# Nanobody designs against a Sarcina acyl-CoA thioesterase

The binder, a nanobody, covers a helical stretch near the N-terminus of an acyl-CoA thioesterase from an unclassified Sarcina, along with a nearby strand and a loop near the C-terminus. The helical surface mixes aliphatic side chains with charged ones. All structures and binding effects described here are computed, and none is measured.

Target sequence: MIEEEMMLKETVIQKANAFSAYNHIEMTVVKKDYAEVRLELVPESMNFRGTVHGGAYFTMADMCSGIVCRTDGRSYATQHASVEYLRAADGGVLTGRGRVIHRGRTSCVVEVRITTEEDKLVFIGTFQFACIGDKTKMVLPH

Starting nanobody: QVQLVESGGGLVQAGGSLRLSCAASGSLSGIIYTGWYRQAPGKQRELVAAITSSGETVYADSVKGRFTLSRDNAKNTVYLQMNSLKPEDTAVYYCNVYKRESYWGQGTQVTVSS

Folding the sequences together gives this model.
Amino acid sequence: MIEEEMMLKETVIQKANAFSAYNHIEMTVVKKDYAEVRLELVPESMNFRGTVHGGAYFTMADMCSGIVCRTDGRSYATQHASVEYLRAADGGVLTGRGRVIHRGRTSCVVEVRITTEEDKLVFIGTFQFACIGDKTKMVLPH
Amino acid sequence: QVQLVESGGGLVQAGGSLRLSCAASGSLSGIIYTGWYRQAPGKQRELVAAITSSGETVYADSVKGRFTLSRDNAKNTVYLQMNSLKPEDTAVYYCNVYKRESYWGQGTQVTVSS
Repeated sequence: MIEEEMMLKETVIQKANAFSAYNHIEMTVVKKDYAEVRLELVPESMNFRGTVHGGAYFTMADMCSGIVCRTDGRSYATQHASVEYLRAADGGVLTGRGRVIHRGRTSCVVEVRITTEEDKLVFIGTFQFACIGDKTKMVLPH
Repeated sequence: QVQLVESGGGLVQAGGSLRLSCAASGSLSGIIYTGWYRQAPGKQRELVAAITSSGETVYADSVKGRFTLSRDNAKNTVYLQMNSLKPEDTAVYYCNVYKRESYWGQGTQVTVSS
């Protein structure tokens, strides 16, 4: 798929994804095996201590990794994730960047890093997806 | 699980109009979007227009202002009104339903002569 087509398809999917919109998460870049999202923090993004809720980081990373895995044209469901919460943040905009680490016949593994506007790493996660639907359309590297 | 029947394709002069219909049947719960793709000879299939379950629409830039997608929920049918047709709109048009995976119709040929 060309990048313009990937972005258009993901735009339709994200319009159907009310949970991401409810959490103020926006898709900003879509490329083969890569995506970026941004989260504009609001008071509702915060935990009781006034720092970004762990669930907000996770939701952002889950969305980003889902966009990344679908860039091969197949459908996926989240199977597993392992995450590290590295630093607190309390405002501004977060940027999530995801890239494929592994793409197989039945699975895709995506790493997501989340940074602040000051380029500080606040979160890293590895997301494993199971291919659902037509597994025969997998594109393998040489 | 989802069956799609397209109709309304044909041969039309440049500047003319066609209306494509897509009737869906089978297991229709959980649809993320319904829409139209097209494939011209030697090219990849591309998204033309889609409508989400909540009624929001998206169009490819090449068709904005000329094509209109609408939906009749009582008939489980989507329509693509194609106005101001150009020779570059010539393609096989496929109805698509996306839920856990894509479901496709068999396609309908649209040919726009200059």

Numbering is sequential along each chain and follows no antibody scheme. Every edit is to the binder, and each trial is compared with the template, the best design up to that point.

Trial 1. Changing serine 54 to asparagine in CDR2 and serine 102 to aspartate in CDR3 gives a better predicted binder, which becomes the template. Neither serine has a steady contact. Asn54 now hydrogen bonds to the backbone of target Lys15, and Asp102 forms a salt bridge with target Lys9. Binder Tyr33 also gains packing on Lys9, and binder Thr52 on target Val12. Either new polar contact could account for the gain.

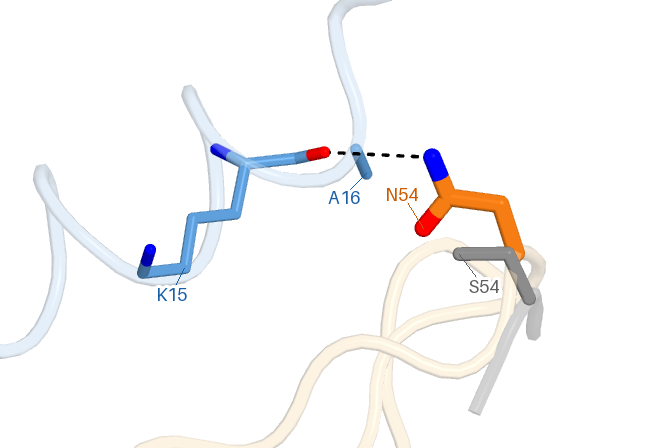
Serine 54 to asparagine beside target Lys15 and Ala16, with the old side chain gray, the new one orange and target residues blue. In every panel, a dashed line is a polar contact in that particular model; the text counts only contacts that most of the models share.

Trial 2. With arginine 100 to glutamate and glutamate 101 to aspartate, both in CDR3, the design is predicted to bind more tightly, and both edits are kept. Position 100 retains its backbone hydrogen bond to target Ser75 while its packing moves from target Ile132 to Gly133. Position 101 stays against Gly133, and binder Val58 loses target Leu8. These contacts do not explain the improvement.

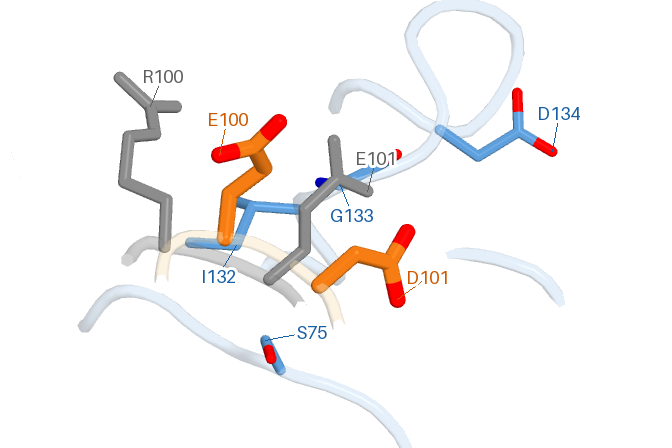
Arginine 100 to glutamate and glutamate 101 to aspartate, with target Ser75, Ile132, Gly133 and Asp134.

Trial 3. Tyrosine 33 to phenylalanine in CDR1, with asparagine 54 to glutamine, leaves predicted binding about the same, so the template stands. Phe33 lies against target Lys9, Val12 and Ile13 as the tyrosine does, suggesting that the ring matters more than its hydroxyl. Gln54 loses the hydrogen bond to target Lys15, and binder Thr52 leaves target Val12, with no evident net cost.

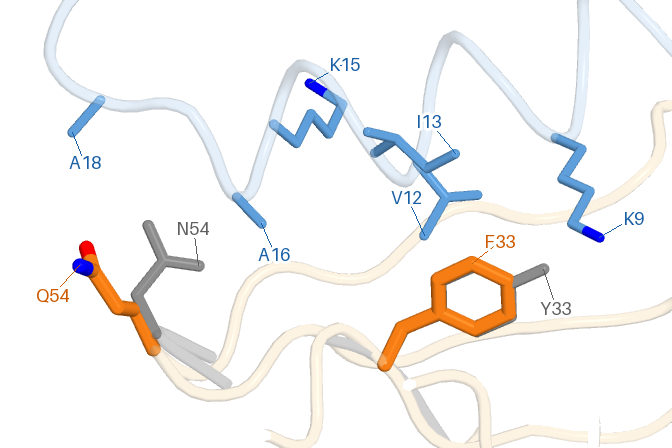
Tyrosine 33 to phenylalanine and asparagine 54 to glutamine, with target Lys9, Val12, Ile13 and Lys15.

Trial 4. Tyrosine 33 to glutamate and asparagine 54 to isoleucine make a far poorer predicted binder, one that cannot be placed reliably on the target. A carboxylate probably suits the nonpolar patch at target Val12 and Ile13 badly. Isoleucine also cannot supply the side-chain hydrogen bond to target Lys15, though trial 3 tolerates that loss.

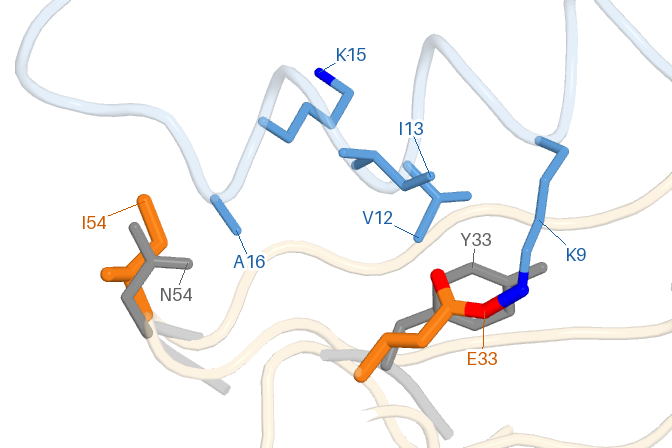
Tyrosine 33 to glutamate and asparagine 54 to isoleucine, with target Lys9, Val12, Ile13 and Lys15.

Trial 5. After isoleucine 32 to glycine in CDR1 and aspartate 102 to glutamate, the nanobody is predicted to bind far more weakly, and its position is uncertain. In the template, Ile32 rests on target Ile13 and Asp102 pairs with target Lys9. Glycine removes that packing and may loosen the loop, while glutamate keeps the charge but extends its reach. Either could be responsible.

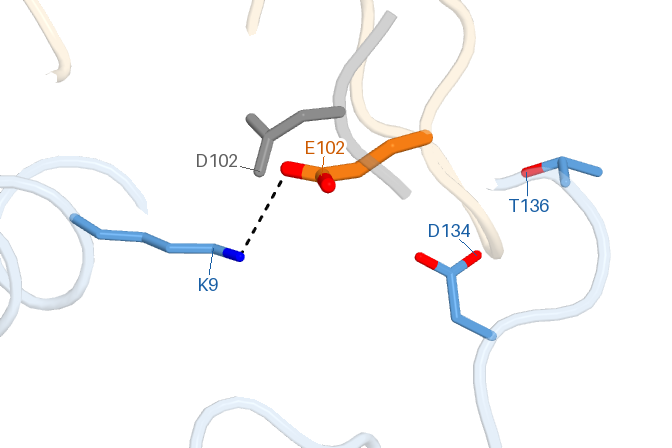
Aspartate 102 to glutamate, with target Lys9, Asp134 and Thr136.

Trial 6. Threonine 57 to isoleucine in CDR2 and glutamate 100 to phenylalanine bring no clear change in predicted binding and are not kept. Thr57 only grazes target Lys15, and Ile57 has no steady contact. Phe100 preserves the backbone bond to target Ser75 and packs on target Ile132 instead of Gly133. A bond made by the main chain can survive very different side chains.

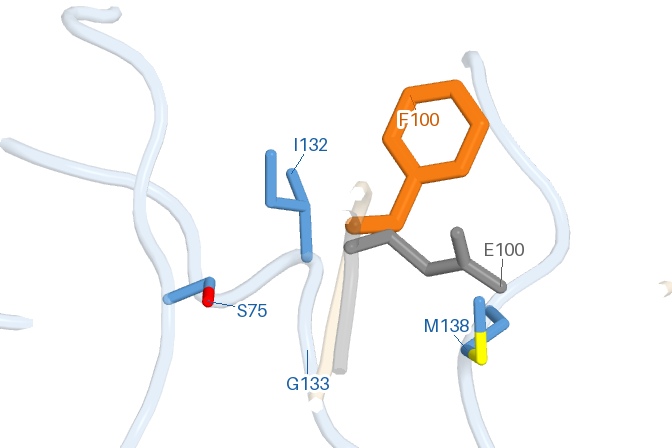
Glutamate 100 to phenylalanine, with target Ser75, Ile132, Gly133 and Met138.

Trial 7. Combining isoleucine 32 to methionine with tyrosine 98 to tryptophan in CDR3 yields a much poorer predicted binder. Tyr98 packs on target Lys9 and Ile13 and hydrogen bonds to target Ser75; the bulkier tryptophan, which has no hydroxyl, keeps only Ile13. Met32 moves from Ile13 to target Ala16, and binder Tyr33 loses Lys9 and Ile13. A new salt bridge from binder Glu56 to target Lys15 apparently cannot make up for the disturbed packing.

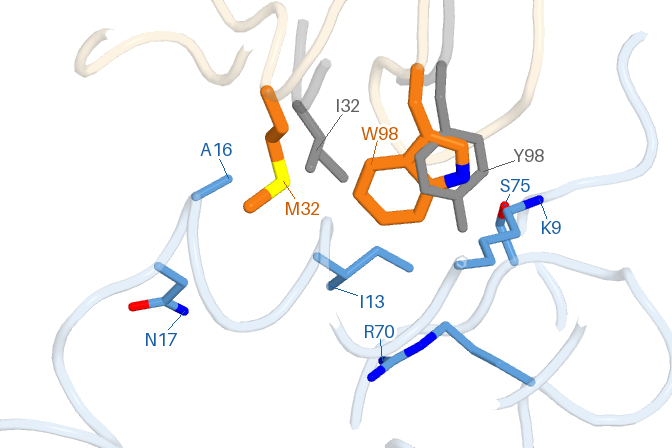
Tyrosine 98 to tryptophan and isoleucine 32 to methionine, with target Lys9, Ile13, Ala16 and Ser75.

Trial 8. The edits are tyrosine 33 to aspartate, threonine 52 to isoleucine in CDR2 and tyrosine 98 to tryptophan, and the result is predicted to bind far more weakly. No dependable binding arrangement emerges. In the template these residues together cover target Lys9, Val12, Ile13, Lys15 and Ala16. Replacing both tyrosines probably dismantles the core of the interface, so little can be learned about Ile52.

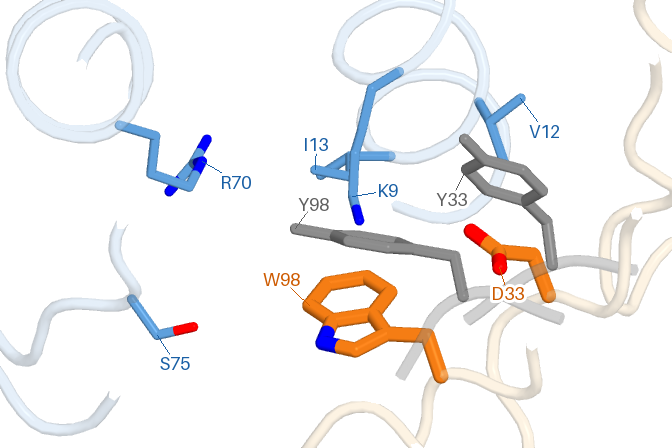
Tyrosine 98 to tryptophan and tyrosine 33 to aspartate, with target Lys9, Val12, Ile13 and Ser75.

Trial 9. A design carrying serine 53 to asparagine in CDR2, threonine 57 to isoleucine and glutamate 100 to threonine is predicted to bind more tightly and becomes the template. Thr100 keeps the backbone bond to target Ser75 and packs on both target Ile132 and Gly133, where glutamate reaches only Gly133. Asn53, like the serine, merely brushes target Ala16, and Ile57 has no steady contact. The compact, branched threonine is a plausible source of the gain, but it is not tested alone.

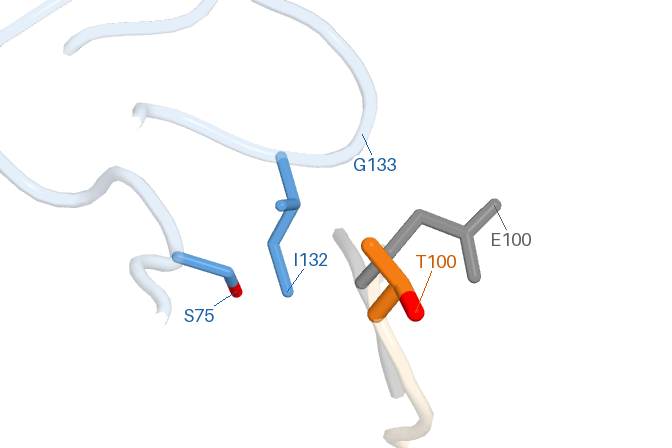
Glutamate 100 to threonine, with target Ser75, Ile132 and Gly133.

Trial 10. Tyrosine 98 to aspartate, aspartate 101 to glutamate and aspartate 102 to serine give a poorer predicted binder. Asp98 trades the tyrosine's contacts with target Lys9, Ile13 and Ser75 for a salt bridge to target Lys135. Glu101 loses the hydrogen bond that Asp101 makes in this template to the backbone of target Asp134, and Ser102 gives up Lys9 for Lys135. Binder Tyr103 and Trp104 pick up target Val139 and Met138, respectively, but the C-terminal segment seems an inadequate substitute for the helix.

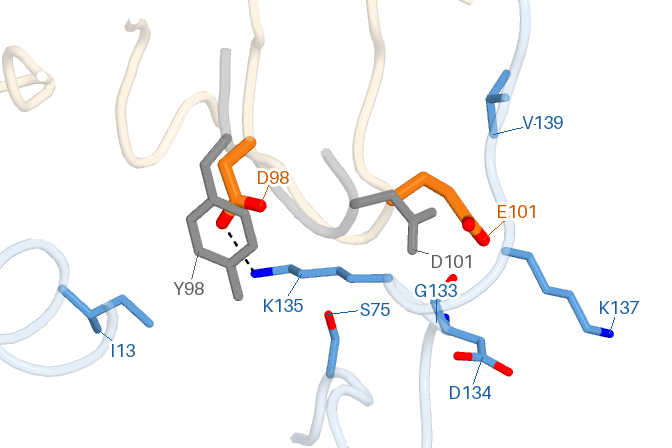
Tyrosine 98 to aspartate and aspartate 101 to glutamate, with target Ile13, Ser75, Asp134 and Lys135.

Trial 11. With isoleucine 32 to valine and threonine 100 to arginine, the design is predicted to bind more weakly. Ile32 has only a marginal contact in this template, and Val32 likewise just grazes the helix. Arg100 holds target Ser75 and Ile132 but loses Gly133, while binder Asp101 comes close to the like charge of target Asp134. The long arginine may seat CDR3 less well, although valine could contribute.

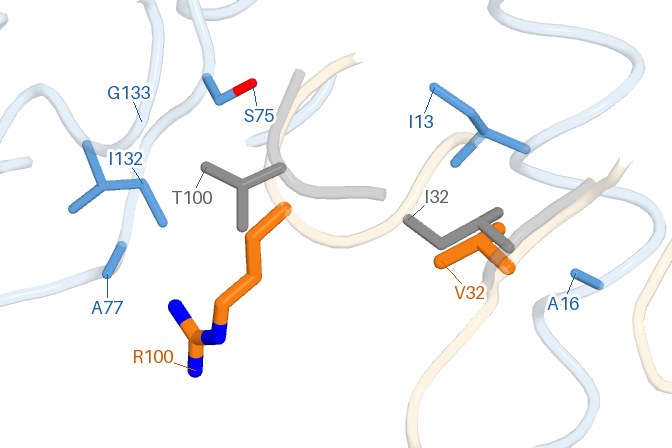
Threonine 100 to arginine and isoleucine 32 to valine, with target Ile13, Ala16, Ser75, Ile132 and Gly133.

Trial 12. Isoleucine 32 to methionine, paired with tyrosine 98 to lysine, produces a far poorer predicted binder. Met32 stays marginal, and Lys98 loses the ring's packing and hydrogen bond, hardly reaching target Ser75. Binder Tyr33 and Asp102 both lose target Lys9. Removing the ring and putting a positive charge near that lysine may unsettle the contacts around it.

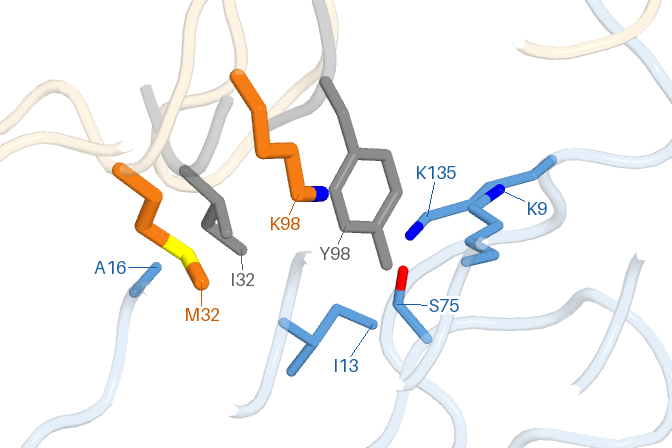
Tyrosine 98 to lysine and isoleucine 32 to methionine, with target Lys9, Ile13, Ala16 and Ser75.

Trial 13. Following tyrosine 33 to valine and threonine 100 to proline, the nanobody is predicted to bind much more weakly. Val33 keeps target Val12 but not Lys9 or Ile13, so a small nonpolar group seems unable to replace the ring. Pro100 retains target Ser75 and Ile132 but loses Gly133. In the framework, binder Leu47 also loses its backbone hydrogen bond to target Glu5.

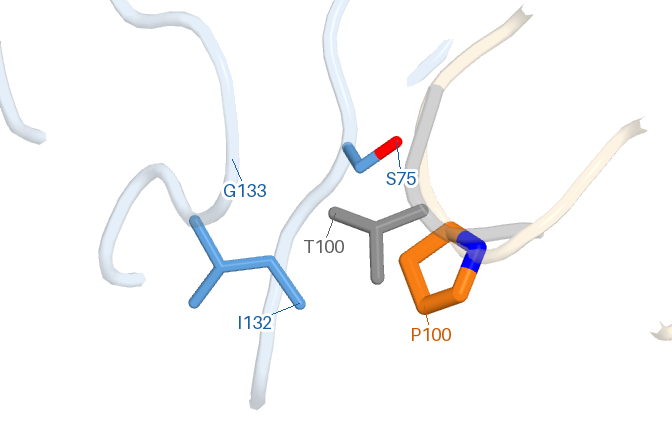
Threonine 100 to proline, with target Ser75, Ile132 and Gly133.

Trial 14. Aspartate 101 to glutamate and aspartate 102 to histidine make a much poorer predicted binder, which sits differently on the target. Glu101 gives up target Gly133 and Asp134, and His102 exchanges the salt bridge to target Lys9 for packing on target Lys135. Binder Tyr33 and Tyr98 both leave Lys9, which framework Tyr37 now meets. The short acidic pair appears to help hold CDR3 in register.

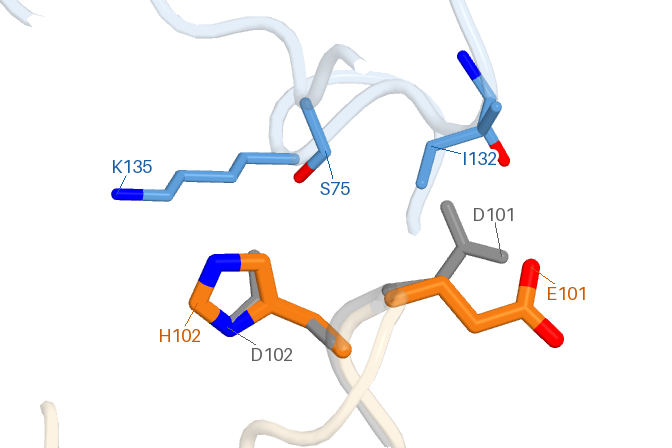
Aspartate 101 to glutamate and aspartate 102 to histidine, with the old binder laid onto the new pose near target Ser75, Ile132 and Lys135.

Trial 15. Alanine 50 to aspartate in CDR2, with lysine 99 to histidine and threonine 100 to isoleucine in CDR3, is predicted to bind far more weakly, with no trustworthy placement. Ala50 sits against target Val12, where burying a carboxylate would probably be costly. Lys99 scarcely meets target Ser75 and position 100 accepts varied side chains, so Asp50 is the likeliest cause, though it is not isolated.

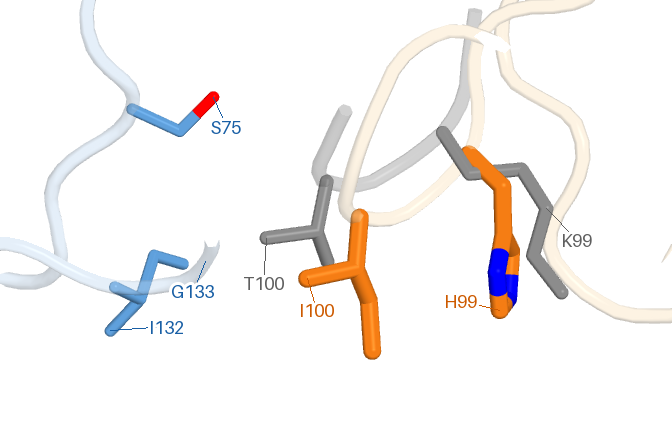
Threonine 100 to isoleucine and lysine 99 to histidine, laid onto the earlier design's pose near target Ser75, Ile132 and Gly133.

Trial 16. Isoleucine 32 to glutamine, threonine 52 to histidine and aspartate 102 to histidine give a far poorer predicted binder whose placement is unresolved. Thr52 fits against target Val12, Lys15 and Ala16, where an imidazole may be too large. His102 removes the acidic partner of target Lys9, and Gln32 makes a peripheral nonpolar position polar. Their effects cannot be separated.

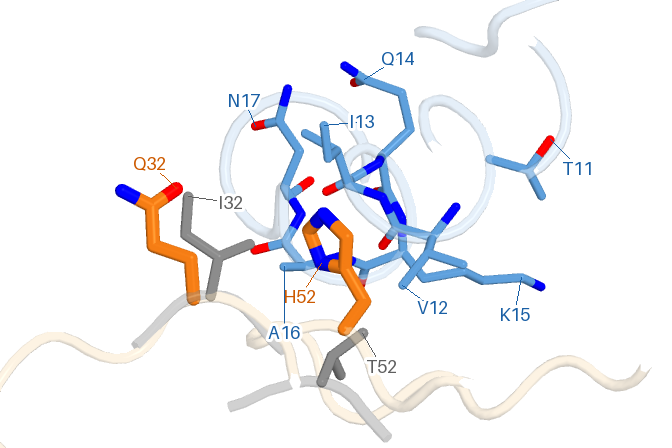
Threonine 52 to histidine and isoleucine 32 to glutamine, laid onto the earlier design's pose near target Val12, Ile13, Lys15 and Ala16.

The best design is the template from trial 9, a far better predicted binder than the start, with a confidently modelled interface. It differs from the start at binder Asn53, Asn54, Ile57, Thr100, Asp101 and Asp102.

Final nanobody: QVQLVESGGGLVQAGGSLRLSCAASGSLSGIIYTGWYRQAPGKQRELVAAITNNGEIVYADSVKGRFTLSRDNAKNTVYLQMNSLKPEDTAVYYCNVYKTDDYWGQGTQVTVSS

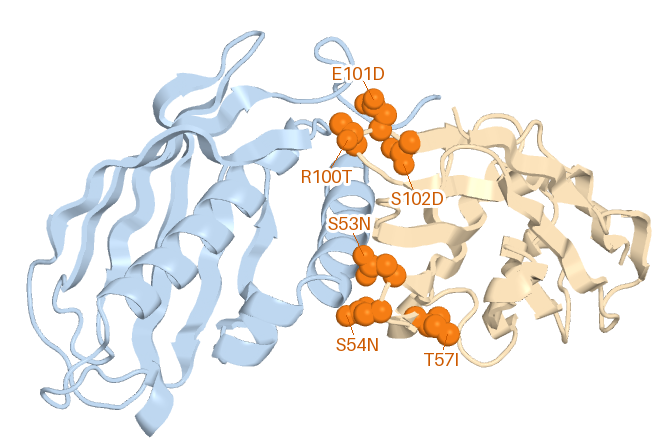
The whole final complex, with the target pale blue, the binder pale orange and side chains that differ from the start as orange spheres.

The predictions favor aromatic cover for target Lys9, Val12 and Ile13: tyrosine or phenylalanine at binder position 33, and tyrosine at 98, where it also hydrogen bonds to target Ser75. Compact, uncharged Ala50, Thr52 and Val58 in the binder surround Val12, while framework Leu47 holds target Glu5 and Leu8. In CDR3, the favored design has aspartate at 102 for Lys9, aspartate at 101 for the backbone of target Asp134, and threonine at 100 against target Ile132 and Gly133. Binder Asn54 adds a hydrogen bond to target Lys15 that may be dispensable.

The predictions argue against acids at binder positions 33 and 50, bulk at 52, replacing Tyr98 or Asp102, and trading the helix for contacts around target Lys135. Every design that alters binder Ile32 also fares worse, despite its marginal contact in the final complex. Because the edits always come in combination, each of these preferences is an inference.